The target is a muscle fatty acid-binding protein from Sciaridae, of a family that carries lipids inside cells.

Target sequence: MPEVWEGKSYENYESHNFNEYMIELGVGFFTRQIGNALTPTVSLEKNGNIYKLTTSSTFKTQVLEFELGKEFDETTLDDRQVKSICTMEGNTLIQQQGGAKPGTITREFSATEMIATMKVGNVTCIRKYKAV

Starting 93-residue minibinder: QSLADVLIEAFDILLKFDKVAAKQNSGNGKDIVEVVIQLIQLILEIQKSSKLSSEEKERTFRKIVKLLEVELEIMEDDDDDDRRRRRRRRRRQ

Modelled complex:
């Protein structure tokens, strides 16, 4: 039985507080100009117990491979090296990022949309993606 | 793929601009900041264009990357000069 997100790509079409989220992470002015203008595409794949989360944009593609509940090394899109853990609740992938600026990215997948809620410090960012 | 590689290079250079800008205390780089913003906007507009092939985009982006590298070197030289002047002032005080 395929998961609701299998075989789909989700393209960003709306963002709220993303500039503020990037400021809280310490992302510099020039990089934020790029980040605010990009509309990345996200896909999630599963092969056995290994998940593969791909985020593709004009400038960069990030691929995270992980098992649920198991810590893995992540180089974030803003070039931080952190330890991360992902869990799944229904169709919601919950990513915990450690390090000096710990945060959470919650991705709620449906057949037509993926909603990312991204939190760091006191900032909450919402990024909405439509299936393409 | 060559287009993706050159865009990654551009992104990495922009990260370096941010690090150099974070260290600067003055507006010595006003002209550079304006040029870099225009180059960023140009990259974004060209990437969205349906008029250019992937090969044409790659060639154009490589030229923009070279311009960004020159501007970064200029900005880094200005930062080094500021550090040298601050060190001399501290010694004399």
């Amino acid at each position: 039985m395929p998961e609701v997100w299998e075989g789909k790509s989700y393209e960003n079409y709306e963002s709220h507080n993303f500039n503020e989220y990037m400021i809280e992470l310490g992302v510099g002015f020039f990089t934020r100009q790029i980040g605010n203008a990009l509309t990345p595409t996200v896909s999630l794949e599963k092969n056995g117990n290994i998940y593969k989360l791909t985020t593709s944009s004009t400038f960069k593609t990030q691929v995270l491979e992980f098992e649920l509940g198991k810590e893995f090394d992540e180089t974030t899109l803003d070039d931080r090296q952190v330890k991360s853990i992902c869990t799944m609740e229904g169709n919601t992938l919950i990513q915990q990022q450690g390090g000096a600026k710990p945060g959470t990215i919650t991705r709620e997948f449906s057949a037509t949309e993926m909603i990312a809620t991204m939190k760091v410090g006191n900032v909450t960012c919402i990024r909405k993606y439509k299936a393409v | 793929q060559s287009l993706a590689d050159v865009l990654i290079e551009a992104f990495d250079i922009l990260l370096k601009f941010d690090k150099v800008a974070a260290k600067q205390n003055s507006g010595n780089g006003k002209d550079i900041v304006e040029v870099v913003i225009q180059l960023i906007q140009l990259i974004l507009e060209i990437q969205k264009s349906s008029k250019l092939s992937s090969e044409e985009k790659e060639r154009t982006f490589r030229k923009i990357v070279k311009l960004l590298e020159v501007e970064l070197e200029i900005m880094e030289d200005d930062d080094d000069d500021d550090r040298r002047r601050r060190r001399r002032r501290r010694r004399r005080q």

The site is a largely hydrophobic helical stretch of the target, from Phe29 to Ala37, and the neighbouring loop bearing Thr58 and Phe59. Binder helices 1 and 2 lie against it, and every substitution is in the binder. All structures and outcomes reflect a computational model's view of the interface, not laboratory measurement.

## Variant 1

Leucine replaces Phe11, glutamate Asp18 and tyrosine Leu44. Phe11 touches target Thr31 and Phe59, Leu44 touches target Ala37 and Phe59, and Asp18 hydrogen-bonds to the target backbone from Phe29 to Thr31. The prediction is a large regression from the running best, here the starting design. No reliable pose emerges, and no single substitution can be blamed.

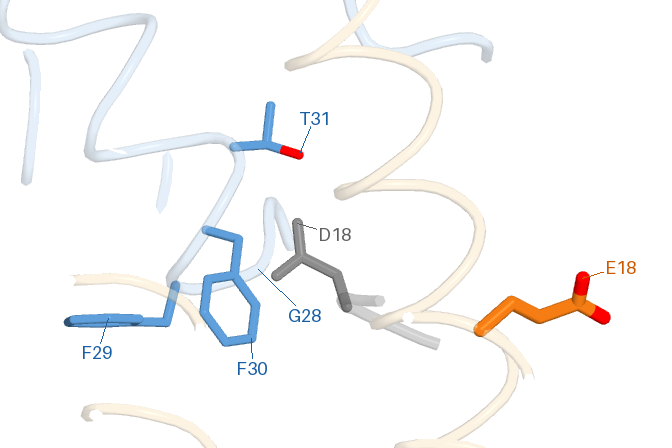
Glutamate in place of Asp18, overlaid on the earlier pose near target Gly28 to Thr31, with the old side chain gray, the new orange and the target blue. Throughout, dashed lines are the polar contacts of just the one model drawn; some don't hold up in repeat predictions, and the text doesn't count them.

## Variant 2

Histidine in place of Ala21 enlarges a helix 1 residue that only grazes target Phe30. One would expect this variant to bind more tightly, and it becomes the running best. His21 packs against target Phe29 and Phe30, its ring probably covering aromatic surface beyond alanine's reach.

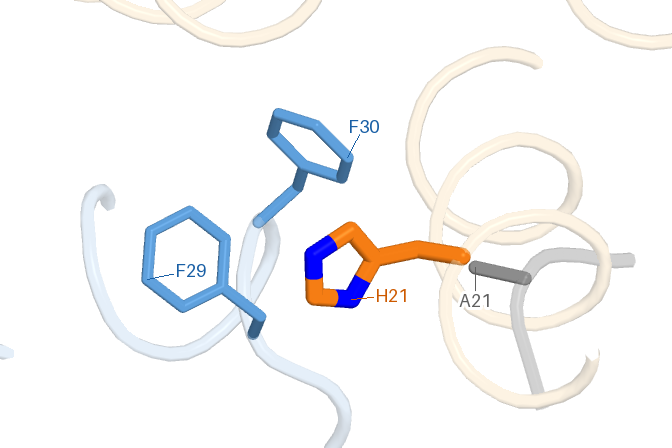
Histidine in place of Ala21, with target Phe29 and Phe30.

## Variant 3

Arginine replaces Ala10, which grazes target Phe59, and lysine replaces Phe17, which rests on target Phe30. Against the running best, predicted binding is much weaker. The model finds no convincing pose, possibly because charged side chains suit these hydrophobic neighbours poorly.

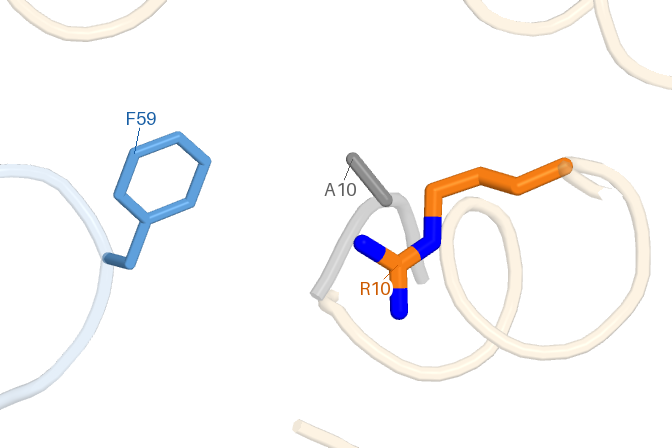
Arginine in place of Ala10, overlaid on the earlier pose near target Phe59.

## Variant 4

Phenylalanine replaces both Ala10 and Ile43, and leucine replaces Gln47. Ala10 grazes target Phe59, Ile43 packs against it, and Gln47 meets target Thr58. The set is predicted to stabilize binding and is carried forward. Phe10 reaches target Ile34 and Phe59, Leu47 covers target Thr58 and Phe59, and Phe43 makes no persistent contact in this model. Greater hydrophobic burial is a plausible, shared cause.

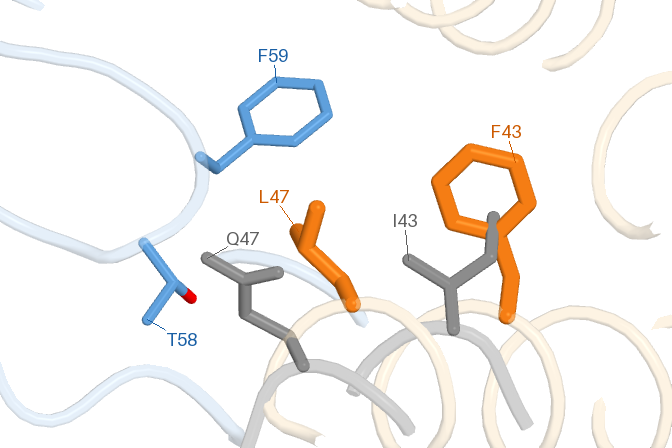
Leucine in place of Gln47 and phenylalanine in place of Ile43, with target Thr58 and Phe59.

## Variant 5

Aspartate replaces Phe11, now touching target Thr31, while methionine replaces loop residue Asn28 and lysine replaces Ile74 in helix 3, neither in steady contact. For predicted binding the combination is beneficial, and all three are kept. Asp11 touches target Phe59 and forms a salt bridge with target Lys60, Met28 packs on target Phe30, and Lys74 stays clear. Either the charge pair or the added packing could account for the gain.

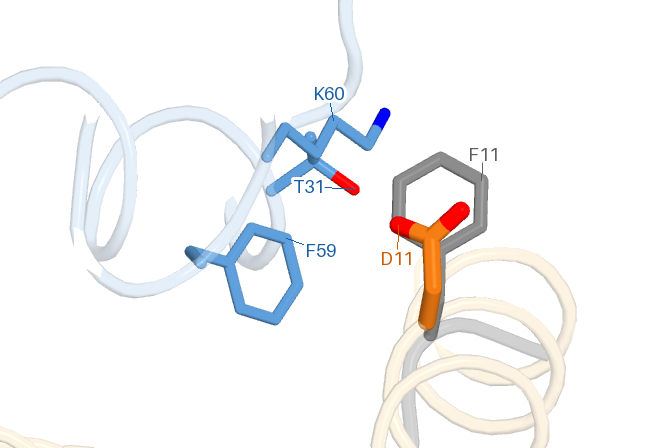
Aspartate in place of Phe11, with target Thr31, Phe59 and Lys60.

## Variant 6

Glutamate replaces the backbone-bonding Asp18, and isoleucine replaces Phe43, which in the running best now contacts target Ile34 and Phe59. The pair amounts to a large predicted loss, with no dependable pose. Aspartate may fit the free backbone NH groups at the start of the target helix better than the longer glutamate, but losing the Phe43 ring could also matter.

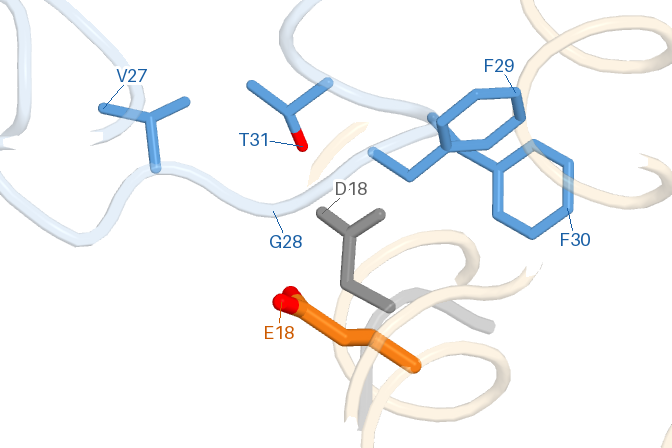
Glutamate in place of Asp18, overlaid on the earlier pose near target Val27 to Thr31.

## Variant 7

Phenylalanine replaces Ile37, which packs on target Phe29, and leucine replaces Phe43, which lies against target Ile34 and Phe59. The model indicates a large regression from the running best. Phe37 meets target Gln33 instead of Phe29, Leu43 has no lasting contact, and binder Leu47 loses target Phe59. Weaker packing at both ends of the site is the likely cause.

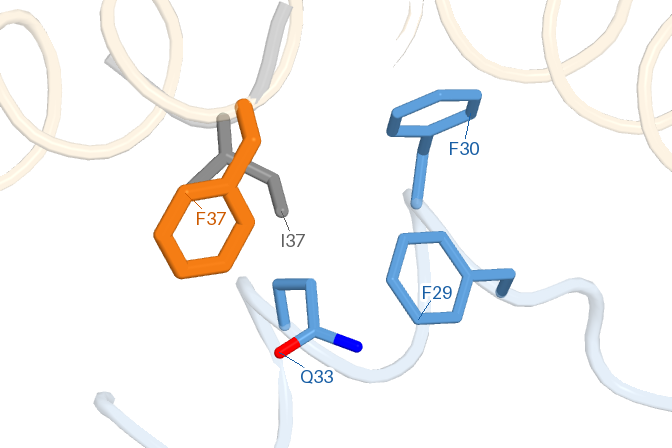
Phenylalanine in place of Ile37, with target Phe29, Phe30 and Gln33.

## Variant 8

Lysine replaces Leu15, which brushes target Thr31, and leucine replaces Ile37, the neighbour of target Phe29. Tighter binding is expected, and this becomes the running best. Leu37 spans target Phe29, Phe30 and Gln33, while Lys15 forms a salt bridge with target Asp79. These gains apparently outweigh the like charges brought close (Lys15 to target Lys60, binder Asp11 to target Asp79) and binder Ile40 losing target Ile34.

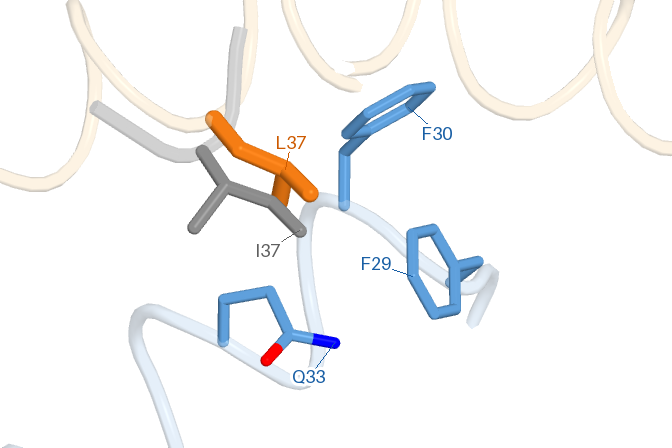
Leucine in place of Ile37, with target Phe29, Phe30 and Gln33.

## Variant 9

Isoleucine in place of Leu14 alters a helix 1 residue packed against target Phe30 and Ile34. The variant and the running best are predicted to bind about equally, so Leu14 stays. Ile14 adds target Thr31, but binder Phe43 and Leu44 lose target Ile34, and the effects may cancel.

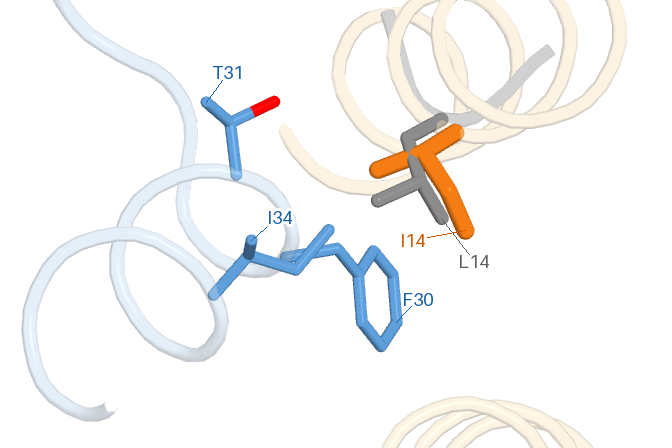
Isoleucine in place of Leu14, with target Phe30, Thr31 and Ile34.

## Variant 10

Glutamate replaces Asp5, isoleucine Phe17 and aspartate Ser54; only Phe17 steadily touches the target, at Phe30. The computed verdict is roughly neutral for binding, and the set is not adopted. Ile17 keeps that contact, suggesting that an aromatic ring is not essential here. Binder Ile40 regains target Ile34, while binder Leu37 loses target Gln33.

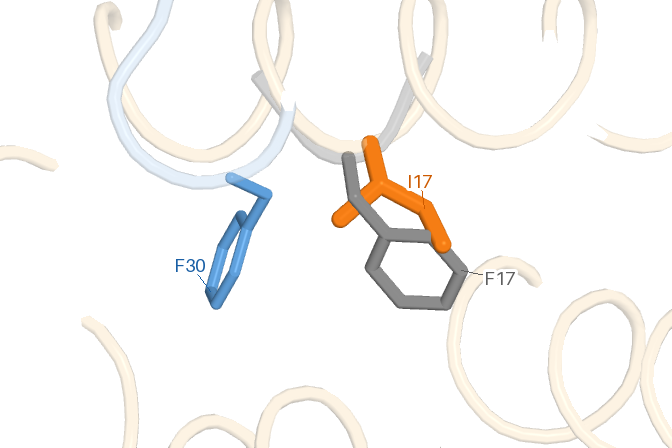
Isoleucine in place of Phe17, with target Phe30.

## Variant 11

Methionine replaces Phe10, lysine Leu14 and isoleucine Phe17, helix 1 residues that together cover target Phe30, Ile34 and Phe59. For predicted binding this is strongly detrimental, and no reliable pose remains. Ile17 is tolerated in variant 10, so suspicion falls on burying the Lys14 charge or losing the Phe10 ring.

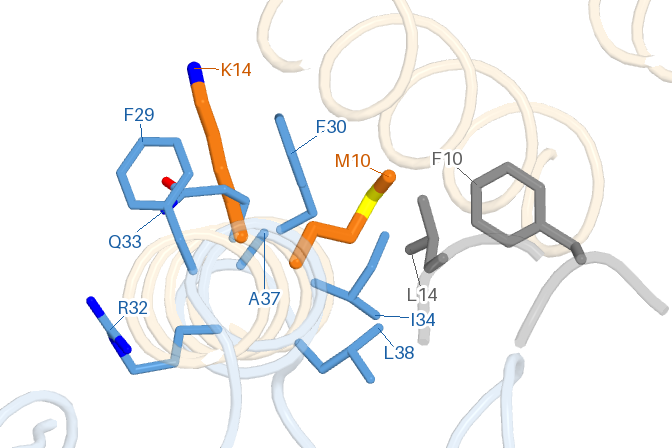
Lysine in place of Leu14 and methionine in place of Phe10, overlaid on the earlier pose near target Phe30, Ile34 and their neighbours.

## Variant 12

Isoleucine replaces Phe17, which rests on target Phe30, while glycine replaces Asn25 and alanine Lys66, both without steady contacts. Together they make little predicted difference, and the running best stands. Ile17 again meets target Phe30, and the other two remain off the interface, which probably explains the result.

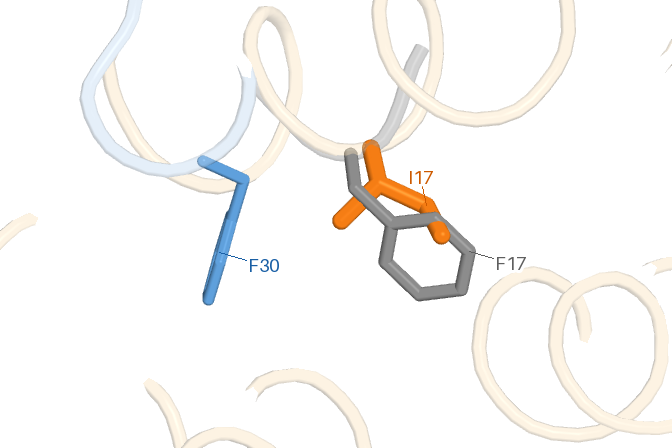
Isoleucine in place of Phe17, beside target Phe30.

## Variant 13

Isoleucine replaces Leu14, which contacts target Phe30 and Ile34; in helix 3, away from the target, asparagine replaces Thr60 and alanine Asp81. The prediction is essentially no change from the running best, which is retained. The packing trade of variant 9 recurs, and binder Leu37 also loses target Gln33, evidently at little cost.

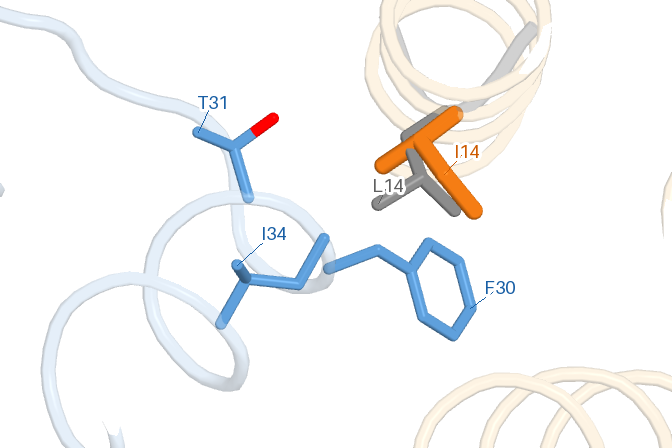
Isoleucine in place of Leu14, beside target Phe30, Thr31 and Ile34.

## Variant 14

Methionine replaces Leu7, leucine Asp18 and glutamine Ile40. Leu7 touches target Phe59, Ile40 now touches target Phe30, and Asp18 bonds to the target backbone and Thr31. One would expect far weaker binding than with the running best. No credible pose is found. Leucine cannot make the aspartate's hydrogen bonds, and glutamine puts a polar group by an aromatic ring, so either could contribute.

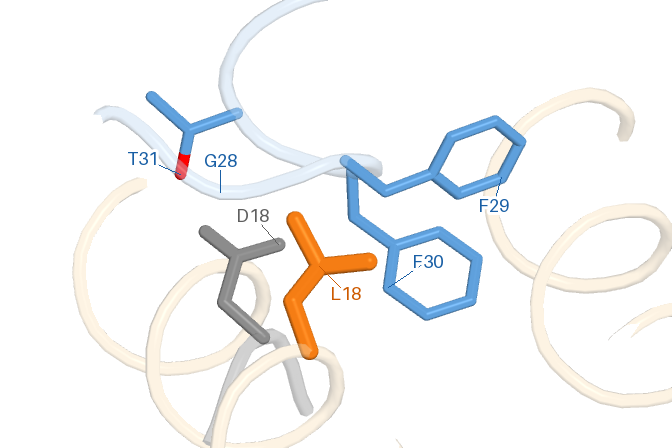
Leucine in place of Asp18, overlaid on the earlier pose near target Gly28 to Thr31.

## Variant 15

Glutamate replaces the backbone-bonding Asp18, isoleucine replaces Val36, which touches target Phe30, and phenylalanine replaces Leu37, which spans target Phe29, Phe30 and Gln33. Predicted binding is much weaker than for the running best. Glu18 preserves the hydrogen bonds and Ile36 its packing, so glutamate can reach the backbone. Phe37, however, meets only target Gln33, and binder Leu14 loses target Phe30. As in variant 7, a ring at position 37 seems to fit poorly.

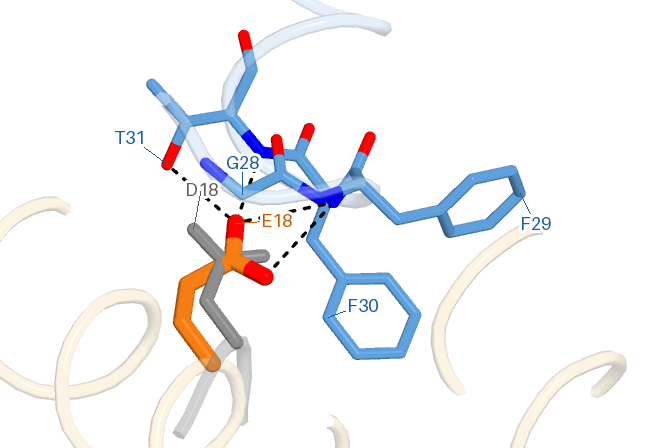
Glutamate in place of Asp18, with target Gly28 to Thr31.

## Variant 16

Isoleucine replaces Leu14, packed on target Phe30 and Ile34, and asparagine replaces binder Thr60, which has no steady contact. The pair is predicted to be about neutral for binding and is not kept. Ile14 again gains target Thr31 as binder Phe43 and Leu44 lose target Ile34, apparently an even exchange.

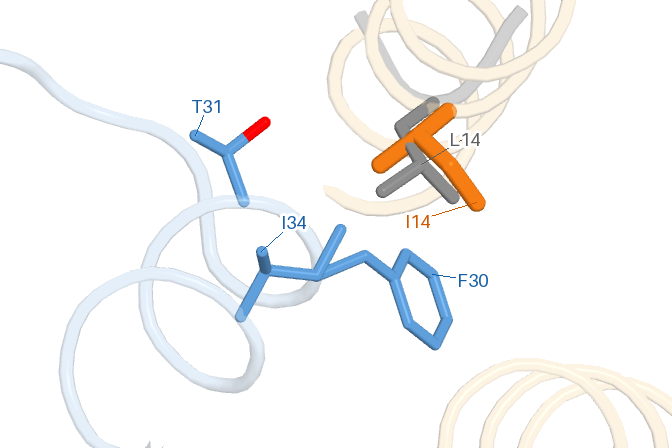
Isoleucine in place of Leu14, near target Phe30, Thr31 and Ile34.

## The overall best

The best design is variant 8, which also carries the substitutions of variants 2, 4 and 5. It has a confidently modelled interface and is predicted to bind far better than the start.

Final sequence: QSLADVLIEFDDILKKFDKVHAKQNSGMGKDIVEVVLQLIQLFLEILKSSKLSSEEKERTFRKIVKLLEVELEKMEDDDDDDRRRRRRRRRRQ

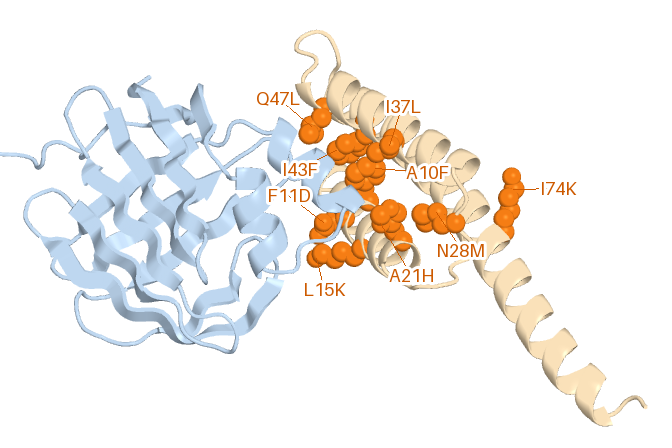
The final complex, with the target pale blue, the binder pale orange and side chains differing from the start as orange spheres.

## What the target wants

The predictions favor hydrophobic cover over two patches. Around target Phe29 and Phe30, this comes from binder Leu14, Phe17, His21, Met28, Val33, Val36, Leu37 and Ile40. Around target Ile34 and Phe59, it comes from binder Leu7, Phe10, Leu14, Phe43, Leu44 and Leu47. Isoleucine serves about equally at binder position 14 or 17, and histidine at 21 is the only gain shown in isolation.

Among polar contacts, they favor keeping binder Asp18 against the start of the target helix; every variant replacing it fares far worse, although none changes it alone. At the edge, binder Asp11 and Lys15 complement target Lys60 and Asp79, and binder Lys48 hydrogen-bonds to the backbone of target Ala37.

On the evidence of combined substitutions, the predictions disfavor charges at binder positions 10, 14 and 17, glutamine at 40, phenylalanine at 37, and shrinking Phe43 once it is packed.